Fitting a nanobody to a deazaflavin-dependent nitroreductase

The surface this nanobody covered had three parts: strands rich in leucine, isoleucine and proline, loops with exposed backbone, and a helical stretch carrying arginines and aromatic rings. It belonged to a deazaflavin-dependent nitroreductase family protein from the Terrabacteria group.

The target sequence was: MAIYRATDGRLAGHELGLALCLLTTTGRKSGLSRTTPLIFMADDARLVLVASQGGLPTHPMWFLNLRANPDVRVQIRAQTRSMRARVADETERTQLWPRLTAHNPRWARYQSWTDRVIPVVICEPT

The starting nanobody, 125 residues long, was: QVQLVESGGGLVQAGGSLRLSCAASGFTFSRQIVAWFRRAPGKEREFVAAIQGVLGDTYYADSVKGRFTISRDHAKNTVSLQMNSLRPEDTAVYYCAAGPLDDSPGRRERLYDYWGQGTRVTVSA

Structure prediction before any mutation:
Amino acid sequence: MAIYRATDGRLAGHELGLALCLLTTTGRKSGLSRTTPLIFMADDARLVLVASQGGLPTHPMWFLNLRANPDVRVQIRAQTRSMRARVADETERTQLWPRLTAHNPRWARYQSWTDRVIPVVICEPT
Amino acid sequence: QVQLVESGGGLVQAGGSLRLSCAASGFTFSRQIVAWFRRAPGKEREFVAAIQGVLGDTYYADSVKGRFTISRDHAKNTVSLQMNSLRPEDTAVYYCAAGPLDDSPGRRERLYDYWGQGTRVTVSA
């Protein structure tokens, strides 16, 4: 947290290639804010996230949280924005997946490790 | 060139403490998942502890929870494993590993692209 916030993501966001955001969700049981660093793909004004959990068969908590409360905050570098998250439907996922795996090839490998259809999350500005 | 170098291993009596250190060159730990794994004689390599991402979330194997603490020093570009209350079953070669950040707790060794040579820890009864 401290180094990302102090450098506005510069030191933490770009080493070894892929840019990171900080996603803040509301805990679905606790109501408390939860912040997770994630690789994202920009899509015009939208941000696209992948709930990969490294290919484990269970969904990550941040995904469960945003299904319960889709109002999220996203920090990229120095800027934090309020956004609304939704799960991509099957058609949207099919259209986005080739771009996502070109952006981060590890996501294709993670999908091959699980029978869970790894969800794709679209965050739109509010 | 990315290199990981472990240090701090040695011989210690049961109940004692050691601090392992992992130094990186060729990259900065601040954006990686970094873990310690260990391989005891005759056994498969197993997960010990990980520190994930820029937020510093930590994860531990059940067998070391409460006794071991993983920490990161950004200024020195090192990750450390403080090992307290050591037991003979902690005897192993300890390996530092680093990989790209993802949303995994980092327990699987196939997530890691870079590995050190290992440092031996021997805990005598």

Nothing was measured in a lab, so all structures and effects on binding here are computed predictions. Residues are numbered sequentially along each chain, not by an antibody scheme, and the nanobody's binding loops are called CDR1, CDR2 and CDR3. Each variant was made from the best design so far, the current lead, and every change was in the binder.

The first variant changed Val54 to Tyr in CDR2, and its predicted binding was on par with that of the starting design. Valine had rested against target Tyr4 and Pro37, with a backbone hydrogen bond to Met1. Tyrosine kept Tyr4 and reached target Leu20 but gave up the rest, apparently an even trade. Valine stayed.

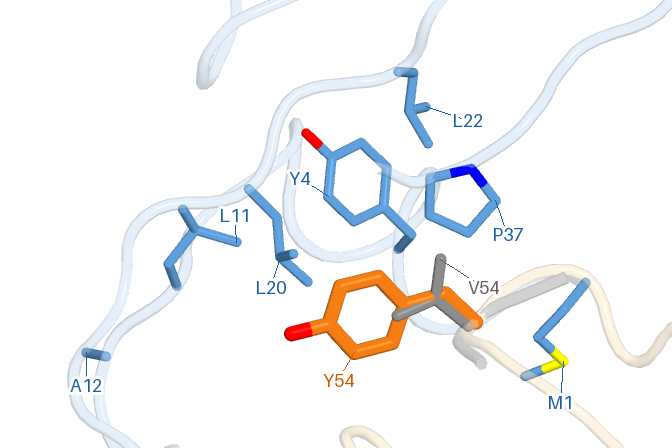
Binder Val54 to Tyr, with the old side chain in gray, the new one in orange, and target residues including Met1, Tyr4, Leu20 and Pro37 in blue. Throughout, dashed lines are the polar contacts of just the one model drawn; only those that persist from model to model count as bonds in the text.

When Arg31 to Leu was introduced in CDR1, predicted binding improved. Arginine had hydrogen bonded to the backbone of target Ala12, Gly13, His14 and Leu18. With leucine the pose shifted, and the new side chain settled against target Thr7, Arg10, Leu11 and Leu20. Joining those leucines plausibly repaid the lost hydrogen bonds. This variant became the current lead.

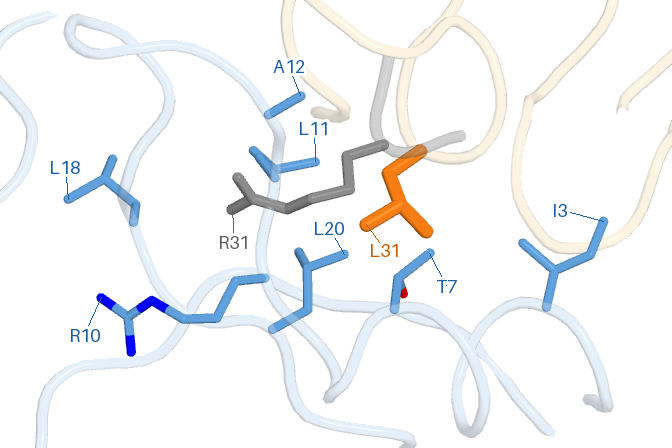
Binder Arg31 to Leu, with target Thr7, Arg10, Leu11, Ala12 and Leu20.

With Leu111 to Lys in CDR3, the modelled interaction was severely undermined. Leucine had lain against target Gly54 and Tyr110, whereas the lysine variant could not be placed reliably. A positive charge may be unwelcome beside this aromatic, arginine-bearing helix, though there were no dependable contacts to confirm it. The change was dropped.

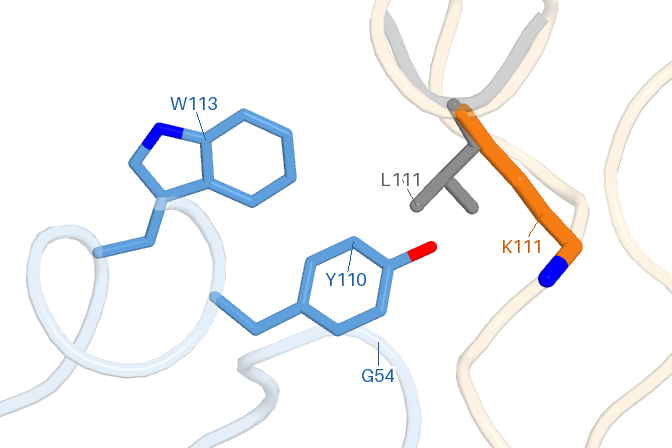
Binder Leu111 to Lys, overlaid on the earlier design's pose, with target Gly54, Tyr110 and Trp113.

After Leu101 to Pro in CDR3, the predicted interface was plausibly as stable as before. Leucine had touched target Leu20 and Pro37, and proline touched Leu11 and Leu20, exchanging one nonpolar partner for another. The current lead stood.

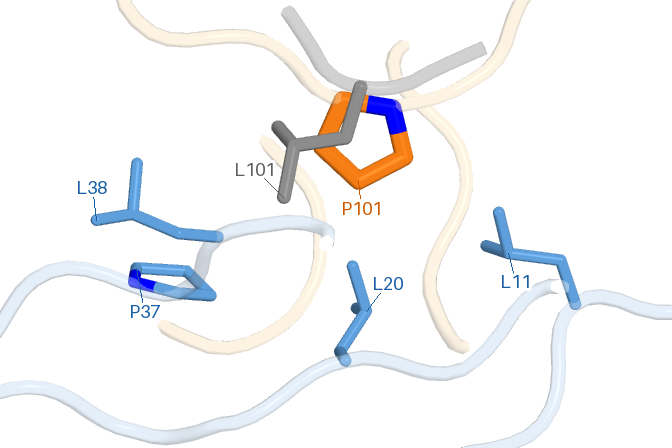
Binder Leu101 to Pro, with target Leu11, Leu20 and Pro37.

For the neighboring Pro100 to Leu variant, computed affinity improved. Proline had met only target Arg106. Leucine held that contact and extended to target Leu11 and Leu16, probably burying more greasy surface with its longer side chain. The change was carried forward.

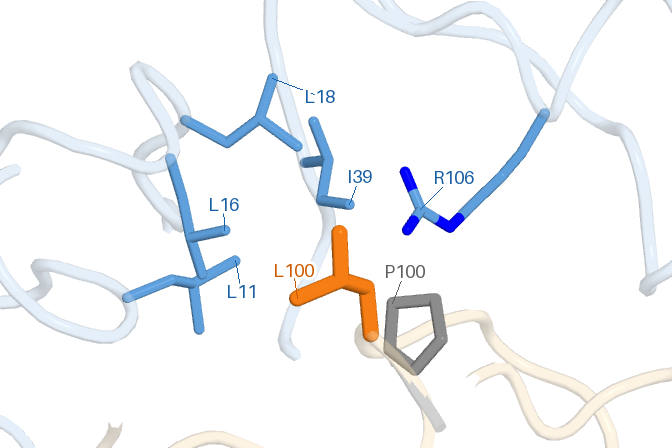
Binder Pro100 to Leu, with target Leu11, Leu16 and Arg106.

Next came Leu101 to Phe, whose predicted binding roughly matched that of the current lead. Leucine had leaned on target Pro37, while phenylalanine found no lasting partner, suggesting that this contact contributed little. The change was not kept.

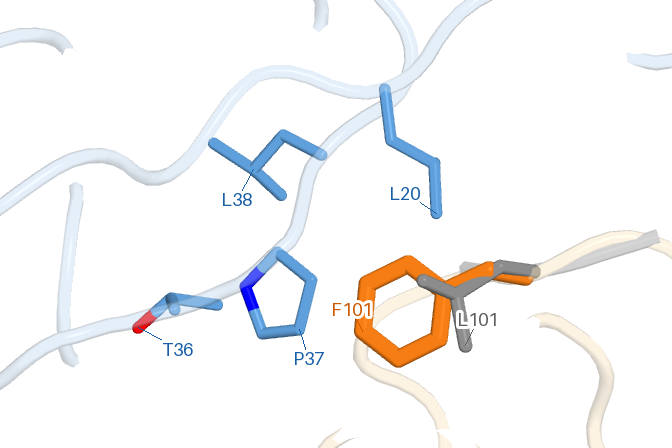
Binder Leu101 to Phe, with target Leu20, Pro37 and Leu38.

When Val54 to Ile was introduced, predicted binding held steady. The larger side chain retained target Pro37 and added Tyr4, but binder Leu31 lost touch with target Gly9 and Leu20. Gain and loss may have cancelled, and valine again remained.

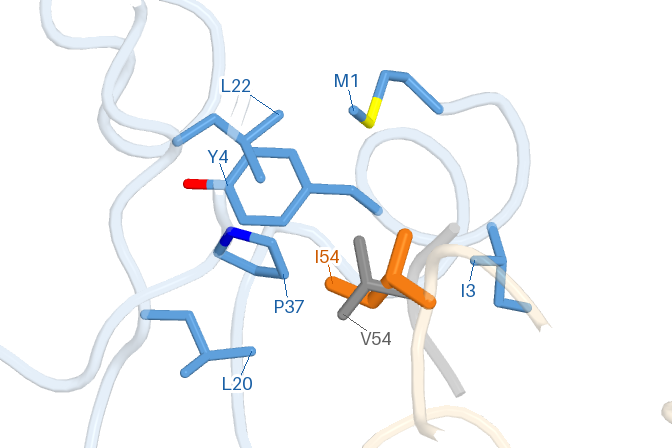
Binder Val54 to Ile, with target Tyr4, Leu20 and Pro37.

Changing Arg110 to Ile and Leu111 to Met together in CDR3 greatly weakened the modelled interaction. Both positions kept their target partners, Trp113 for the first and Gly54 and Tyr110 for the second. Elsewhere, despite some new packing, binder Arg108 lost its hydrogen bond to target Gly54 and its contact with Leu56, and binder Asp113 lost its salt bridge to target Arg109. Those losses may explain the result, but neither change could be blamed alone. Both were discarded.

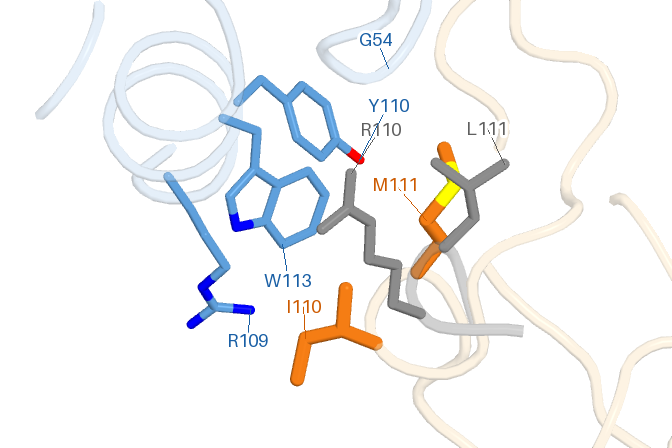
Binder Arg110 to Ile and Leu111 to Met, with target Gly54, Arg109, Tyr110 and Trp113.

After Leu55 to Gln in CDR2 and Tyr114 to Phe in CDR3, the predicted interface was plausibly less stable. Leucine had covered target Pro37, whereas glutamine only grazed Thr35. Phenylalanine lost the tyrosine's faint contact with target Leu16 and Arg106, and binder Asp103 lost its hydrogen bond to target Trp62. A polar residue may suit the Pro37 patch poorly, though the pair was never separated. Neither change was kept.

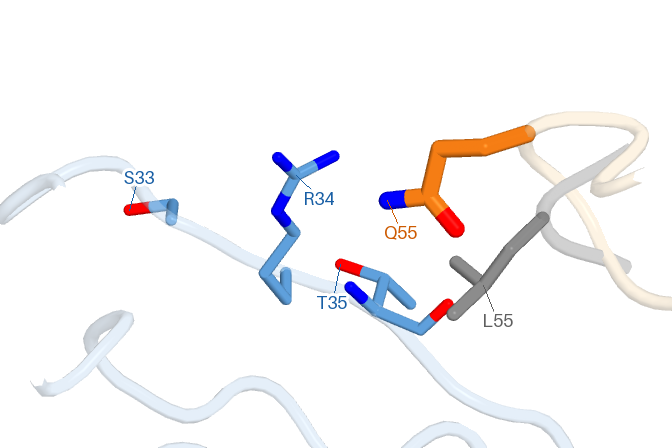
Binder Leu55 to Gln, with the old binder overlaid on the new pose beside target Ser33, Arg34 and Thr35.

For the Gln32 to Tyr variant in CDR1, predicted affinity rose. Glutamine had brushed target Leu11, Ala12 and Leu16, and tyrosine made similarly light contact with Glu15 and Leu16. The contacts did not explain the gain, but this became the current lead.

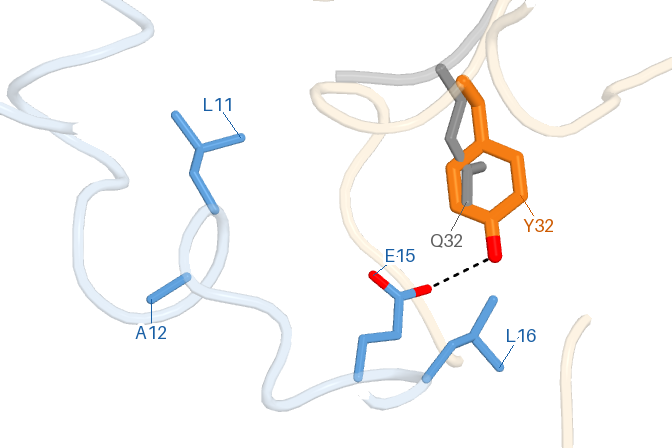
Binder Gln32 to Tyr, with target Leu11, Ala12, Glu15 and Leu16.

The Ser104 to Gly variant in CDR3 was predicted to bind more weakly than the current lead. Serine had sat against target Gln53, which glycine scarcely reached, although binder Pro105 picked up target Leu56. Removing the side chain may have cost packing and loosened the loop. Serine stayed.

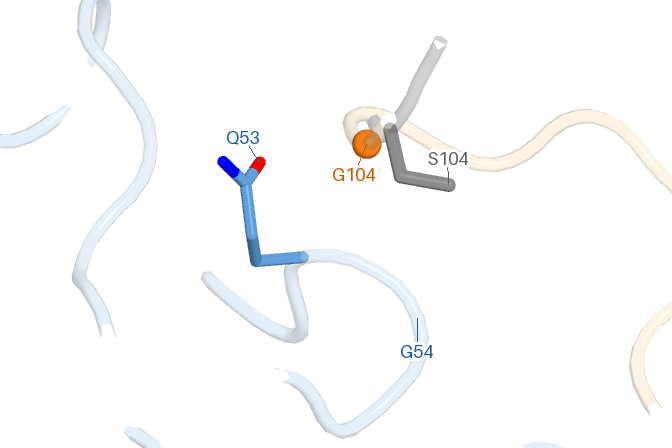
Binder Ser104 to Gly, with target Gln53 and Gly54.

When Leu31 to Lys in CDR1 and Asp113 to Ala in CDR3 were introduced together, predicted binding fell sharply. Leucine had nestled against target Leu11 and Leu20, and aspartate had formed salt bridges with target Arg106 and Arg109. No trustworthy arrangement emerged for the variant. Putting a charge among leucines and removing the arginines' acidic partner could each have hurt. The pair was rejected.

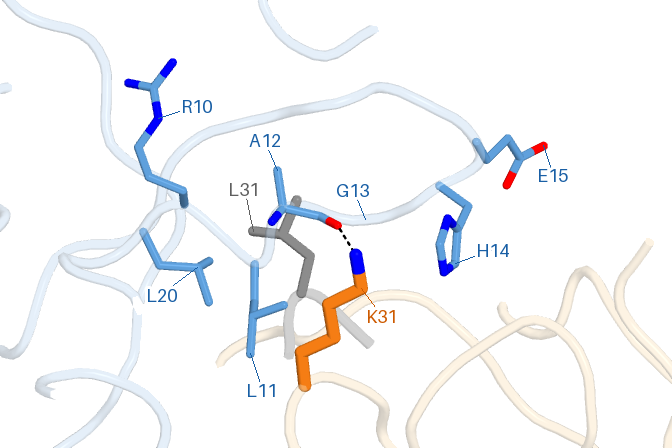
Binder Leu31 to Lys, with target Arg10, Leu11, Glu15 and Leu20.

With Asp102 to Arg in CDR3, the computed interaction was badly undermined. Aspartate had both touched and hydrogen bonded to target Tyr110, while arginine held no consistent contact. The site probably favored a short hydrogen bond acceptor over a long, positively charged donor. Aspartate was retained.

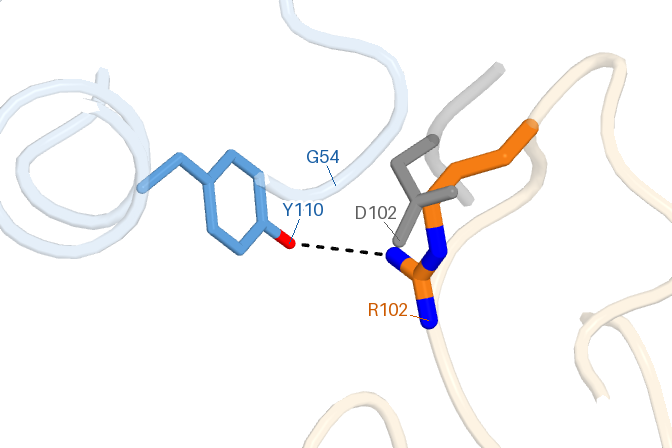
Binder Asp102 to Arg, with target Gly54 and Tyr110.

After Leu111 to Trp, the modelled interface looked about as stable as before. Leucine had contacted target Tyr110 and Trp113. Tryptophan lay against Gly54, Leu56 and Trp113 and hydrogen bonded to the Gly54 backbone. However, binder Arg108 lost its own hold on Gly54 and Leu56, so the ring seemed mostly to take over a neighbor's job. Leucine stayed.

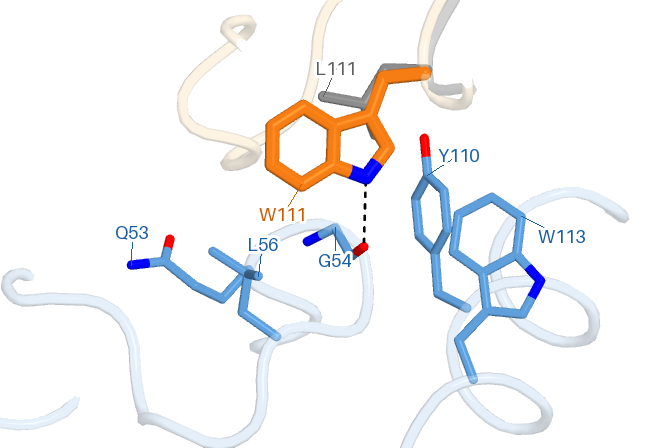
Binder Leu111 to Trp, with target Gly54, Leu56, Tyr110 and Trp113.

For the variant combining Gly99 to Tyr and Leu101 to Ile in CDR3, predicted affinity improved. Glycine had lacked a regular partner, and tyrosine now lay against target Arg106. Isoleucine only skimmed target Leu20, Pro37 and Ile39, where leucine had pressed on the first two. Nearby, binder Leu100 gained target Ile39, and binder Asp102 gained a hydrogen bond to the backbone of target Gln53. The loop may have seated better as a whole, though the credit could not be divided. Both changes were carried forward.

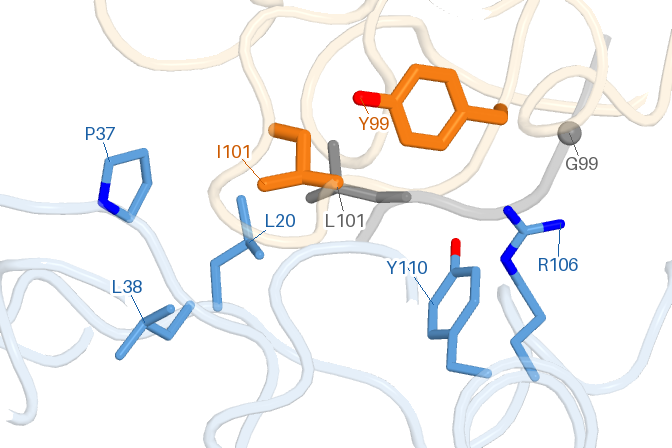
Binder Gly99 to Tyr and Leu101 to Ile, with target Leu20, Pro37 and Arg106.

The variant with Ile101 to Tyr and Arg110 to Leu had far weaker predicted binding than the current lead. Tyrosine replaced isoleucine's light contacts with packing against target Pro37 and a hydrogen bond to its backbone, and leucine kept arginine's contact with target Trp113. But binder Asp102 lost its hydrogen bonds to target Ser52, Gln53 and Gly54, bonding to Tyr110 instead. That disruption, from either change or both, plausibly outweighed the gains. Neither was kept.

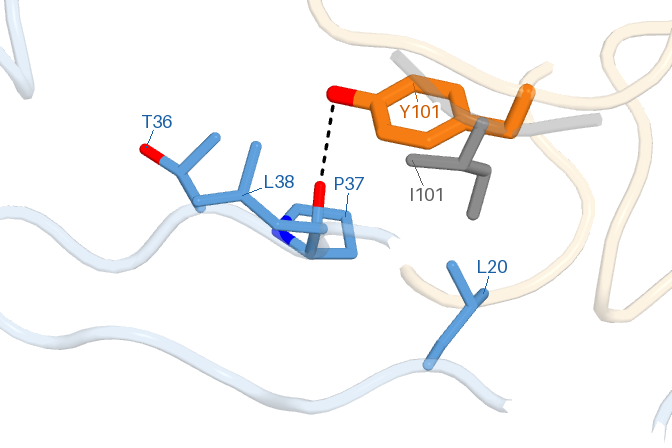
Binder Ile101 to Tyr, with target Leu20, Thr36, Pro37 and Leu38.

The best design therefore carried Arg31 to Leu, Gln32 to Tyr, Gly99 to Tyr, Pro100 to Leu and Leu101 to Ile. It was predicted to bind far better than the start, with a confidently modelled interface.

Its sequence was: QVQLVESGGGLVQAGGSLRLSCAASGFTFSLYIVAWFRRAPGKEREFVAAIQGVLGDTYYADSVKGRFTISRDHAKNTVSLQMNSLRPEDTAVYYCAAYLIDDSPGRRERLYDYWGQGTRVTVSA

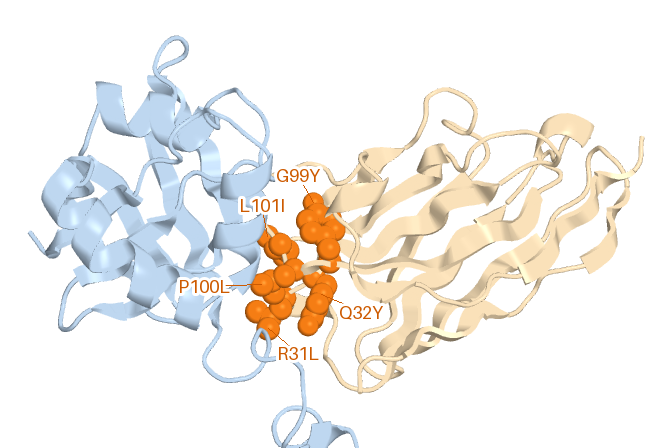
The final complex, with the target in pale blue, the binder in pale orange and side chains that differ from the start as orange spheres.

Over the target's nonpolar strands and nearby loop, the predictions favored nonpolar binder residues: leucine at 31 against target Leu20, leucine at 100 against target Leu18, Ile39 and Arg106, and the binder's original Val54 and Leu55 over target Pro37. Binder positions 54 and 101 tolerated several side chains, but extra bulk alone gained nothing. Tyrosine was favored at 32 for unclear reasons, and at 99 in company with isoleucine at 101.

Across the remaining surface, they favored an acidic CDR3. Binder Asp102 and Asp103 hydrogen bonded to the target's Ser52 to Gly54 loop, with Asp103 also bonding to target Trp62, while binder Asp113 paired with target Arg106 and Arg109. Serine did better than glycine at binder position 104, and leucine or tryptophan suited 111. The clearest thing to avoid was a positive side chain at binder position 31, 102 or 111. Replacing binder Leu55, Arg110 or Asp113 also looked risky, though each was changed only as part of a pair.